# Tuning a minibinder for a zinc ribbon protein

The target is a putative zinc ribbon domain-containing protein from Eubacteriales.

Target sequence: MDMMEMKDMKICQSCGMPMKEDQFGTNADGSKNDTYCCYCYKDGEFAQNCTMEEMADFCAPFEVEGGRSKTVEEAKEGLMTYFSTLLRWKEK

Starting minibinder sequence: NLAAWIKMYIWRLAYILFLAAKNPSSEESRRRIERLLRALVRRLRKLAKRTSSSSKRRKLKRIIRRIEQLIRDKDYSKEAIKEVIEKIYDVLRQ

Structure prediction before any mutation:
């Protein structure tokens, strides 16, 4: 029976989601990129051309649906803090 | 790009569904799983309309039909949900 173990997963430095090797992004030369997931980063480019705040706005409802936050407002505040530590968004 | 955002939406819904399906024993949990499956169908249809590859569009339509079957049969088993999620992840990687 398949179990997801968080210690074996990397965290996408763009969207904050856990990813395993088959979810790694791709560099321009087709090699795997283990910094960003394949849903954010393909062929050396980010698929979502957005600001950190826009990404946080998009992700906030999912934090409520997933139960980590009670409101979208609370979720966005937490995501802005969290995303500011990720490689894509640092120095913002 | 609207298609990239739809993919991200689907991926995040699928992850929440994965977590919800770990313990599908309560009536509340089963209603939540059904709601997430229906939300996935809506977004997968939206993605299929924006997909130019006939091969990928056919894969998306097959996934949609499978999800609709699970809803009709009330088959919210961990195995059935995991199968659908894996197919979703695979098509999104393309």
């Amino acid at each position: 029976m398949d179990m997801m173990e968080m210690k074996d997963m990397k965290i996408c430095q763009s969207c904050g989601m856990p990813m395993k090797e088959d979810q790694f992004g791709t560099n321009a030369d087709g090699s795997k990129n283990d910094t960003y997931c394949c849903y954010c980063y393909k062929d050396g480019e980010f698929a979502q051309n957005c600001t950190m705040e826009e990404m946080a706005d998009f992700c906030a409802p999912f934090e409520v649906e997933g139960g980590r936050s009670k409101t979208v407002e609370e979720a966005k505040e937490g995501l802005m803090t969290y995303f500011s530590t990720l490689l894509r968004w640092k120095e913002k | 790009n609207l298609a990239a955002w739809i993919k991200m939406y689907i991926w995040r819904l699928a992850y929440i569904l994965f977590l919800a399906a770990k313990n599908p024993s309560s009536e509340e949990s089963r209603r939540r799983i059904e709601r997430l499956l229906r939300a996935l169908v809506r977004r997968l249809r939206k993605l299929a309309k924006r997909t130019s590859s006939s091969s990928k569009r056919r894969k998306l339509k097959r996934i949609i039909r499978r999800i609709e079957q699970l809803i009709r049969d009330k088959d919210y088993s961990k195995e059935a949900i995991k199968e659908v999620i894996e197919k979703i992840y695979d098509v999104l990687r393309q």

Every structure and effect described here comes from computational prediction rather than measurement.

## The edge around target Glu65

The first candidate makes R32A and R35H in the binder's second helix, and is predicted to weaken binding. Both arginines form salt bridges with target Glu65, and Arg32 also hydrogen bonds to its backbone. Ala32 holds no lasting contact, while His35 keeps only a hydrogen bond. Losing positive charge beside an acidic residue is a plausible cost, and the starting design remains the parent sequence.

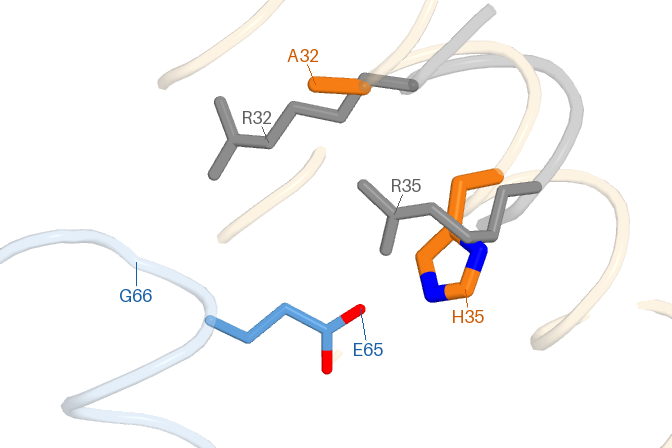
R32A and R35H near target Glu65 and Gly66, with old side chains in gray, new ones in orange and target residues in blue. Here and below, any dashes link polar atoms that lie close in one sampled model; some don't hold up in repeat predictions, and the text doesn't count them.

Combining L13N, R32H and K78E is predicted to destabilize the complex. His32 still hydrogen bonds to target Glu65 but gives up the salt bridge. On the first helix, polar Asn13 only grazes target Phe62, where leucine offers a hydrophobic partner. Either loss could matter, whereas binder position 78 has little contact to lose. The candidate is dropped.

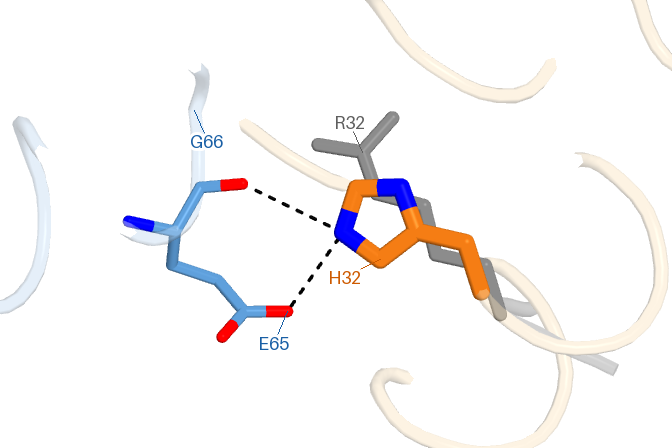
R32H beside target Glu65 and Gly66.

## Target Gln48, Phe58 and the Tyr39 region

A4S with Y89E is expected to enhance affinity. Binder Ala4 simply rests against target Ala47, while serine hydrogen bonds to that residue's backbone and to Gln48. On the fourth helix, a tyrosine that skims target Gln23 and Tyr39 gives way to a glutamate that forms a salt bridge with Lys20. Either new pairing may help, even as binder Arg12 loses its salt bridge to target Glu63. Both substitutions enter the parent sequence.

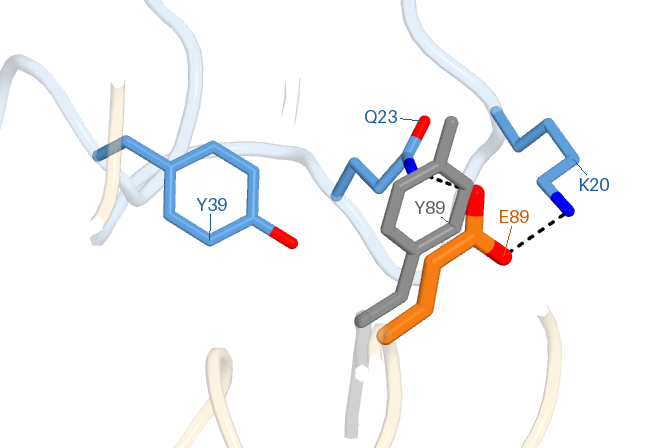
Y89E with target Lys20, Gln23 and Tyr39.

Together, Y9G, K22L and T51V are predicted to be tolerated, with no clear gain. Gly9 surrenders most of the tyrosine's contact with target Phe58 and Phe62, but binder Arg43 now leans on Phe62, which may compensate. Leu22 only brushes target Met3, and loop position 51 stays out of contact. The parent sequence is unchanged.

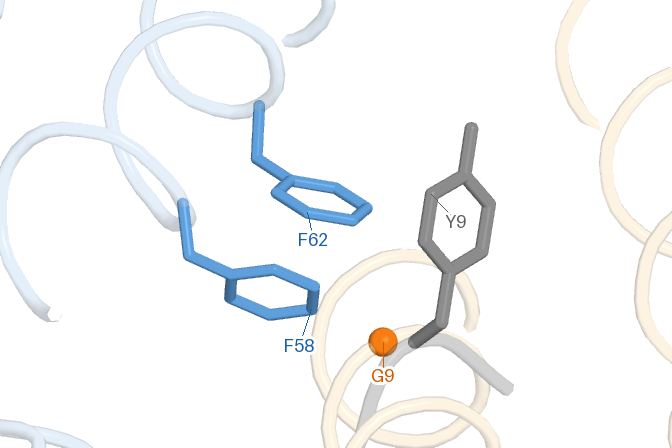
Y9G opposite target Phe58 and Phe62.

The pair W5M and F18Y is predicted to be severely damaging. The broad ring of binder Trp5 covers target Gln48, Cys50, Met55 and Phe58, and the slimmer methionine lets go of Cys50 and Met55. Binder Ser4 also loses its hydrogen bond to Gln48. Since Tyr18 gains contact with target Met3 and Met4, the missing tryptophan is the likelier cause. Neither substitution is kept.

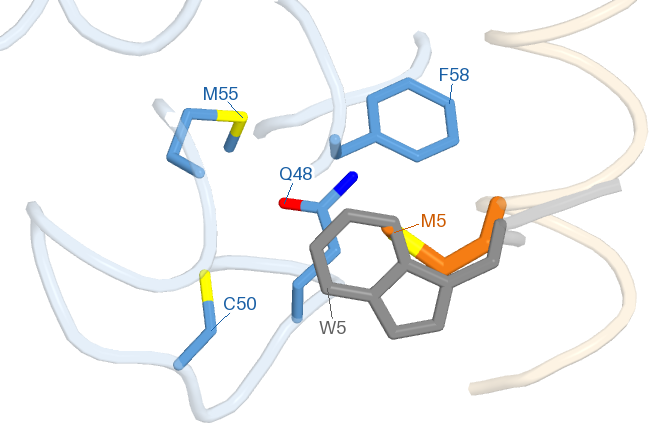
W5M against target Gln48, Cys50, Met55 and Phe58.

K59R and R93L are predicted to stabilize the complex, and both are carried forward. The contacts offer little explanation. Binder position 59 has no steady partner, and Leu93 stays against target Asp22 while losing the arginine's salt bridge. Binder Lys7 and Met8 do settle onto target Tyr39, so the benefit may be indirect.

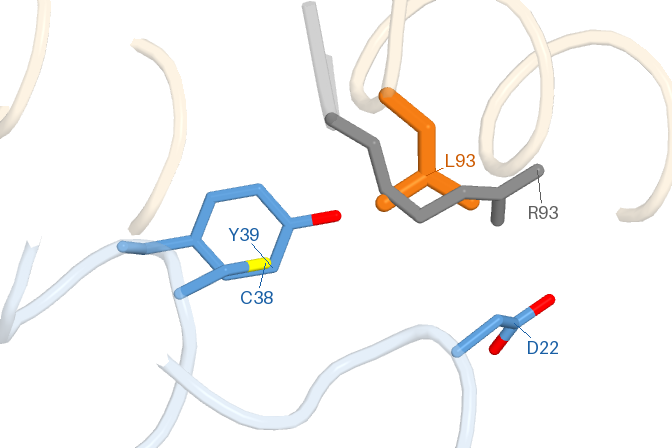
R93L near target Asp22, Cys38 and Tyr39.

A candidate carrying Y9G, W11N and R43Q is predicted to strengthen binding. Binder Trp11 spans target Met17, Gln23, Cys37 and Tyr39, and asparagine retains only Tyr39. Gly9 again withdraws from target Phe58 and Phe62, while Gln43 takes up contact with Phe62.

Elsewhere, binder Ser4 gains hydrogen bonds to target Ala47 and Gln48, and Arg12 recovers its salt bridge with Glu63. Removing bulky rings may let the first helix seat better, though no single substitution can take the credit. All three join the parent sequence.

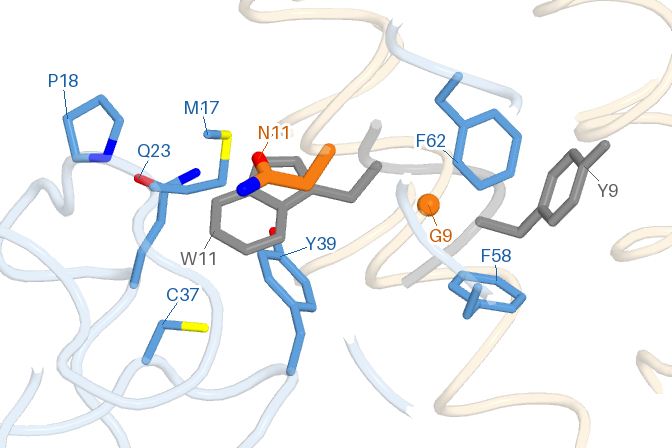
W11N and Y9G with target residues including Met17, Tyr39, Phe58 and Phe62.

## Around target Lys20 and Gly66

Y15F plus E89Q is expected to leave affinity about where it is. Phe15 covers target Met6, Met17 and Pro18 just as tyrosine does, suggesting that the hydroxyl adds little. Gln89 replaces the salt bridge to target Lys20 with a hydrogen bond. The parent sequence stays.

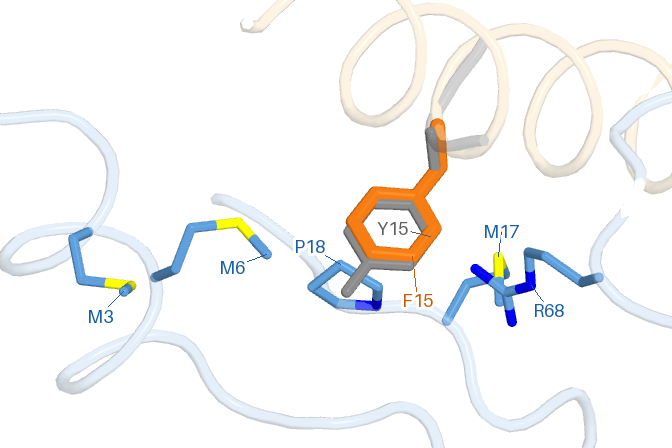
Y15F among target Met6, Met17 and Pro18.

With N11L and R32S, the candidate is expected to reduce affinity and is set aside. Leu11 meets target Tyr39 as asparagine does, although binder Met8 loses touch with target Cys40. In this parent sequence, Arg32 lies against target Gly66 and hydrogen bonds to its backbone, which the short serine scarcely reaches. That lost reach may be the cost, but Leu11 could contribute too.

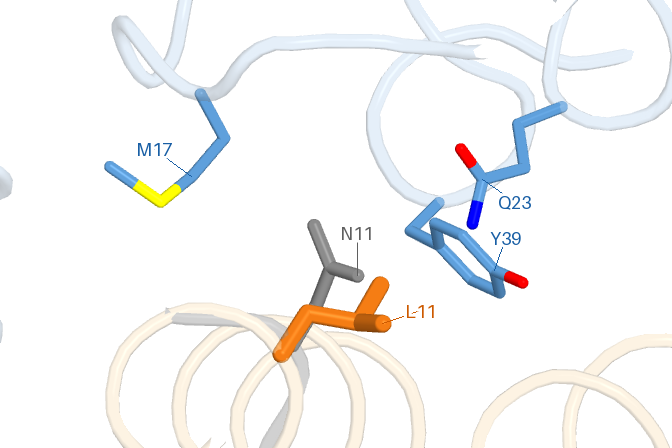
N11L beside target Met17, Gln23 and Tyr39.

F18N and L36I are predicted to be tolerated, without displacing the parent sequence. Ile36 preserves the leucine's contact with target Gly66, as suits a side chain of similar size and chemistry. Asn18 abandons target Met3 and Met6 and merely grazes Asp2, so the ring's contact with those methionines appears dispensable.

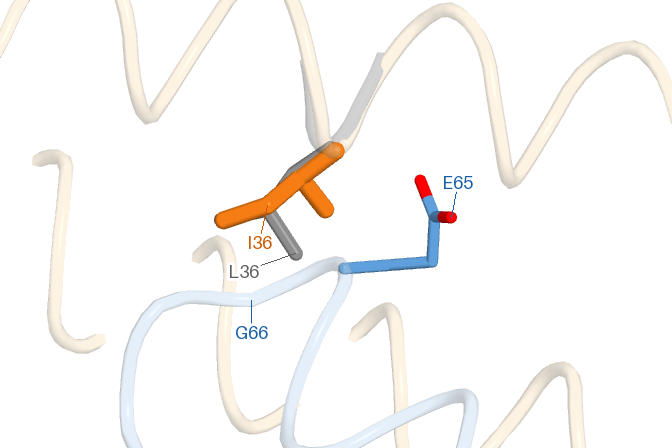
L36I next to target Glu65 and Gly66.

Pairing R32L with E89F is predicted to leave the complex about as stable, and neither is adopted. Leu32 loses the hydrogen bond to target Gly66 but still lies against it, hinting that covering this spot can serve without a positive charge. Phe89 exchanges target Met1 and the Lys20 salt bridge for a nonpolar contact with Met3.

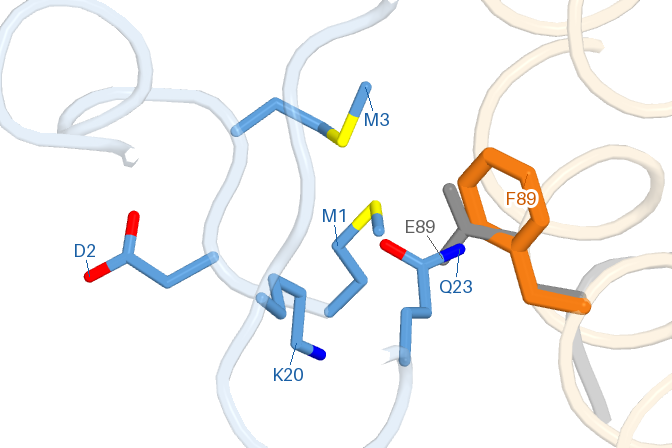
E89F near target Met1, Met3 and Lys20.

L36F together with I85E is predicted to destabilize the complex sharply. The larger Phe36 touches target Glu65 as well as Gly66, while binder Arg32 and Arg35 lose their close fit against those residues, as though crowded out. Position 85 has no steady target contact in either form, but a charge there might disturb the binder's own helix packing. Binder Glu89 also ends up near the like-charged target Asp22. The candidate is discarded.

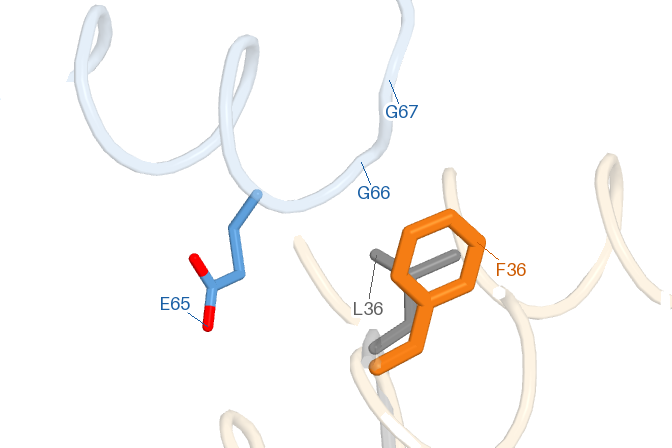
L36F alongside target Glu65, Gly66 and Gly67.

## The target Met17 patch and its flanks

The combination of Y15E, I16Y and K82F is predicted to have little effect on binding. Glu15 keeps target Met17 and Pro18 but loses Met6. Tyr16 retains the isoleucine's partners, reaches target Met17 and adds a hydrogen bond to Glu63, so gains and losses may cancel. Phe82 gives up only a glancing contact with target Met1. The parent sequence is retained.

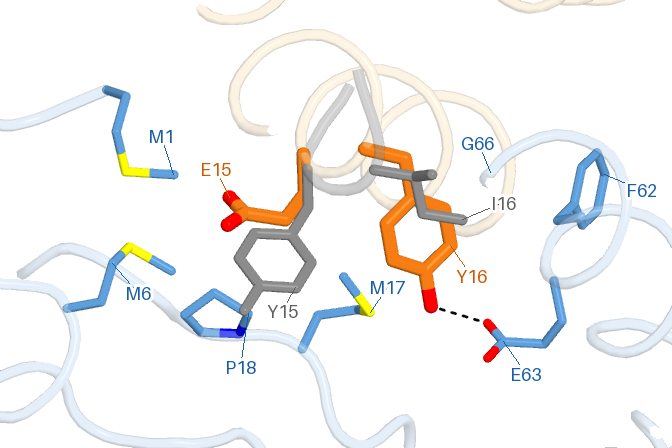
I16Y and Y15E with target Met6, Met17, Pro18, Glu63 and Gly66.

The charge reversals K82E and E89K are predicted to be tolerated, but are not carried forward. Binder position 82 remains on the fringe of target Met1. Lys89 leaves target Lys20, forms a salt bridge with Asp22 and rests on Gln23. With both a basic and an acidic residue within reach, this part of the target seems able to accept either charge.

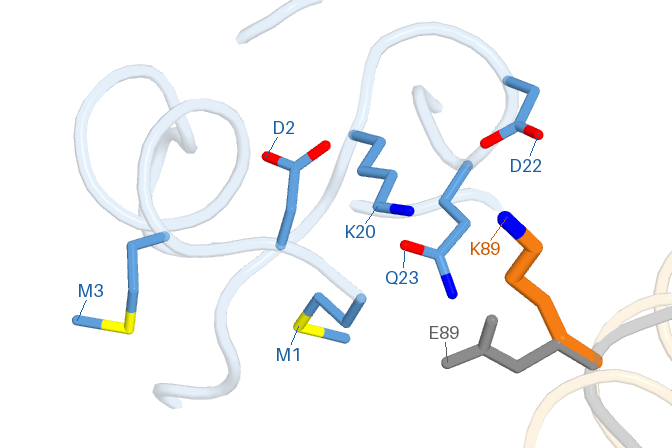
E89K facing target Lys20, Asp22 and Gln23.

M8Y and L13W are predicted to weaken binding greatly. Flexible binder Met8 fits among target Cys15, Cys40, Met55 and Phe58, whereas tyrosine loses Met55 and picks up Tyr39 and Cys59. Trp13 extends from target Phe62 to Glu65. Despite these additions, binder Arg12 loses its hydrogen bond to the target Cys15 backbone, and Tyr15 parts from Met6. One or both rings probably push the helix out of position, and the pair is rejected.

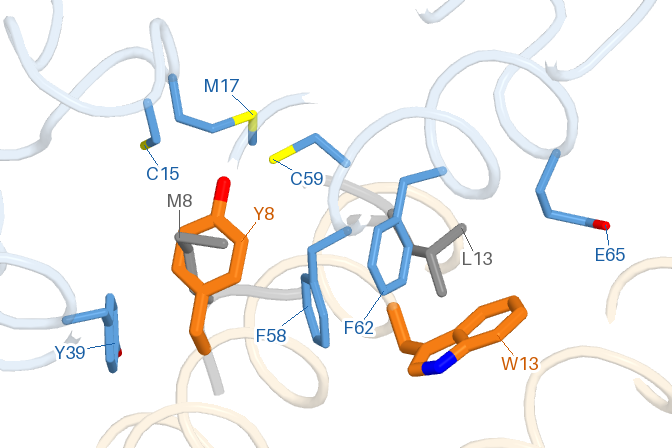
M8Y and L13W against target Cys15, Tyr39, Phe58, Cys59, Phe62 and Glu65.

S4L with N11Y is predicted to be damaging. Tyr11 reaches beyond target Tyr39 to Met17, and hydrogen bonds to Gln23 and the Pro18 backbone. Leu4, however, has no hydroxyl and loses the serine's hydrogen bonds to target Ala47 and Gln48. That loss may outweigh the new contacts, or a large residue at position 11 may itself fit less well. The parent sequence stands.

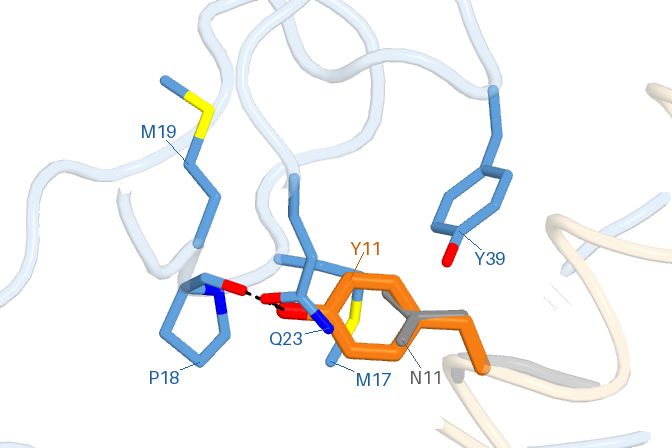
N11Y among target Met17, Pro18, Gln23 and Tyr39.

Y15F and K82F together are expected to make no appreciable difference to affinity. Phe15 again preserves contact with target Met6, Met17 and Pro18, and Phe82 finds no steady partner. This agrees with their earlier appearances, and neither is kept.

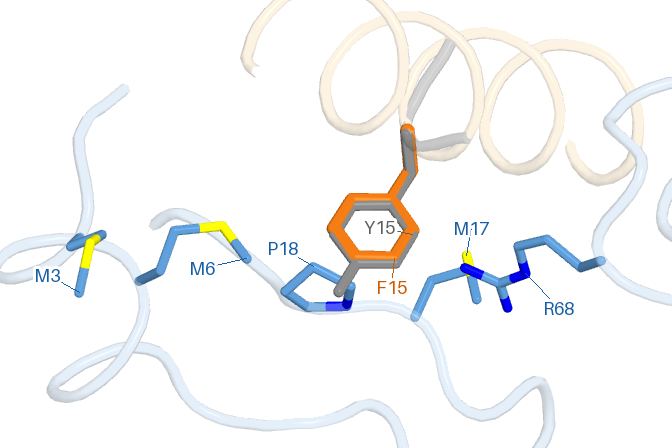
Y15F beside target Met3, Met6, Met17 and Pro18.

Introducing L36Q and E89Y is expected to reduce affinity, so the parent sequence holds. Gln36 stays against target Gly66 and adds a hydrogen bond to its backbone. Tyr89 loses target Met1 and the Lys20 salt bridge, only skimming Lys20 and Gln23. Unlike the tolerated replacements at position 89, it finds no firm contact, which may explain the result. Placing a polar amide where leucine sits could also carry a cost.

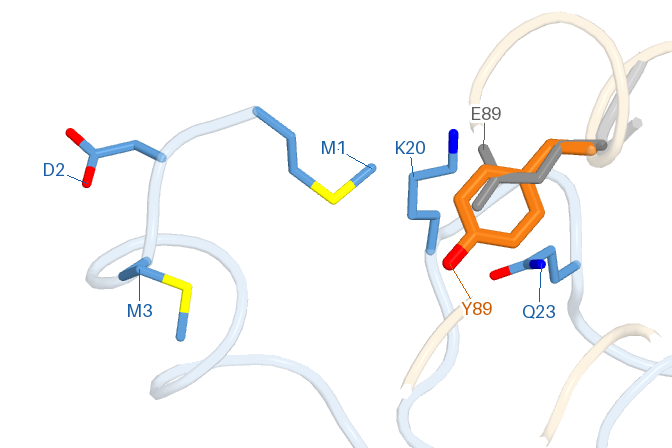
E89Y near target Met1, Lys20 and Gln23.

## The whole interface

The best design carries A4S, Y9G, W11N, R43Q, K59R, Y89E and R93L. Together they are predicted to strengthen binding greatly over the start, and the interface is modelled with confidence.

Final sequence: NLASWIKMGINRLAYILFLAAKNPSSEESRRRIERLLRALVRQLRKLAKRTSSSSKRRRLKRIIRRIEQLIRDKDYSKEAIKEVIEKIEDVLLQ

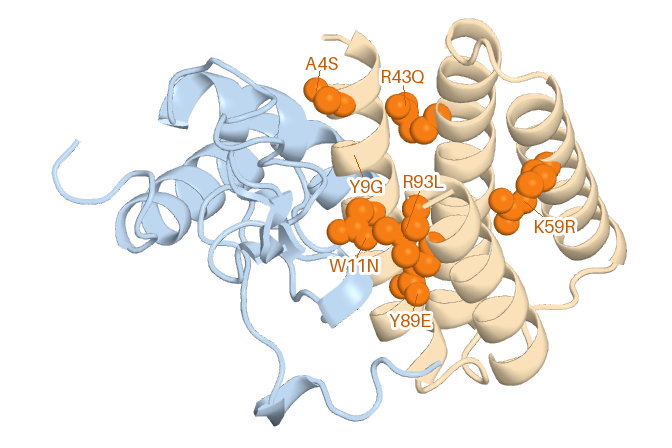
The final complex, with the target in pale blue, the binder in pale orange and side chains that differ from the start as orange spheres.

Because every candidate combines substitutions, the preferences of single positions are inferences. The predictions favor an interface carried by the binder's first helix. A small hydrogen-bonding Ser4 meets target Ala47 and Gln48, a broad Trp5 covers Cys50, Met55 and Phe58, and a flexible Met8 fits beside Cys15 and Cys40. Binder Arg12, never itself varied, links the target Cys15 backbone with Glu63. A medium-sized hydrophobic residue at binder position 13 suits target Phe62, and compact Asn11 is favored in the company of Gly9 and Gln43.

On the second helix, the predictions favor side chains that stay against target Glu65 and Gly66: arginine or leucine at position 32, arginine at 35, and leucine or isoleucine at 36. Binder positions 15, 18 and 82 are more permissive, and 89 accepts varied chemistry where it finds a partner.

The changes to avoid are those seen in candidates predicted to bind more weakly: shrinking binder Trp5, putting a very short residue at 32, removing the hydrogen bonds at 4, making 13 or 36 polar, charging 85, or adding bulky rings at 8, 13 or 36. For this target, keeping the first helix well seated appears to matter more than adding contacts.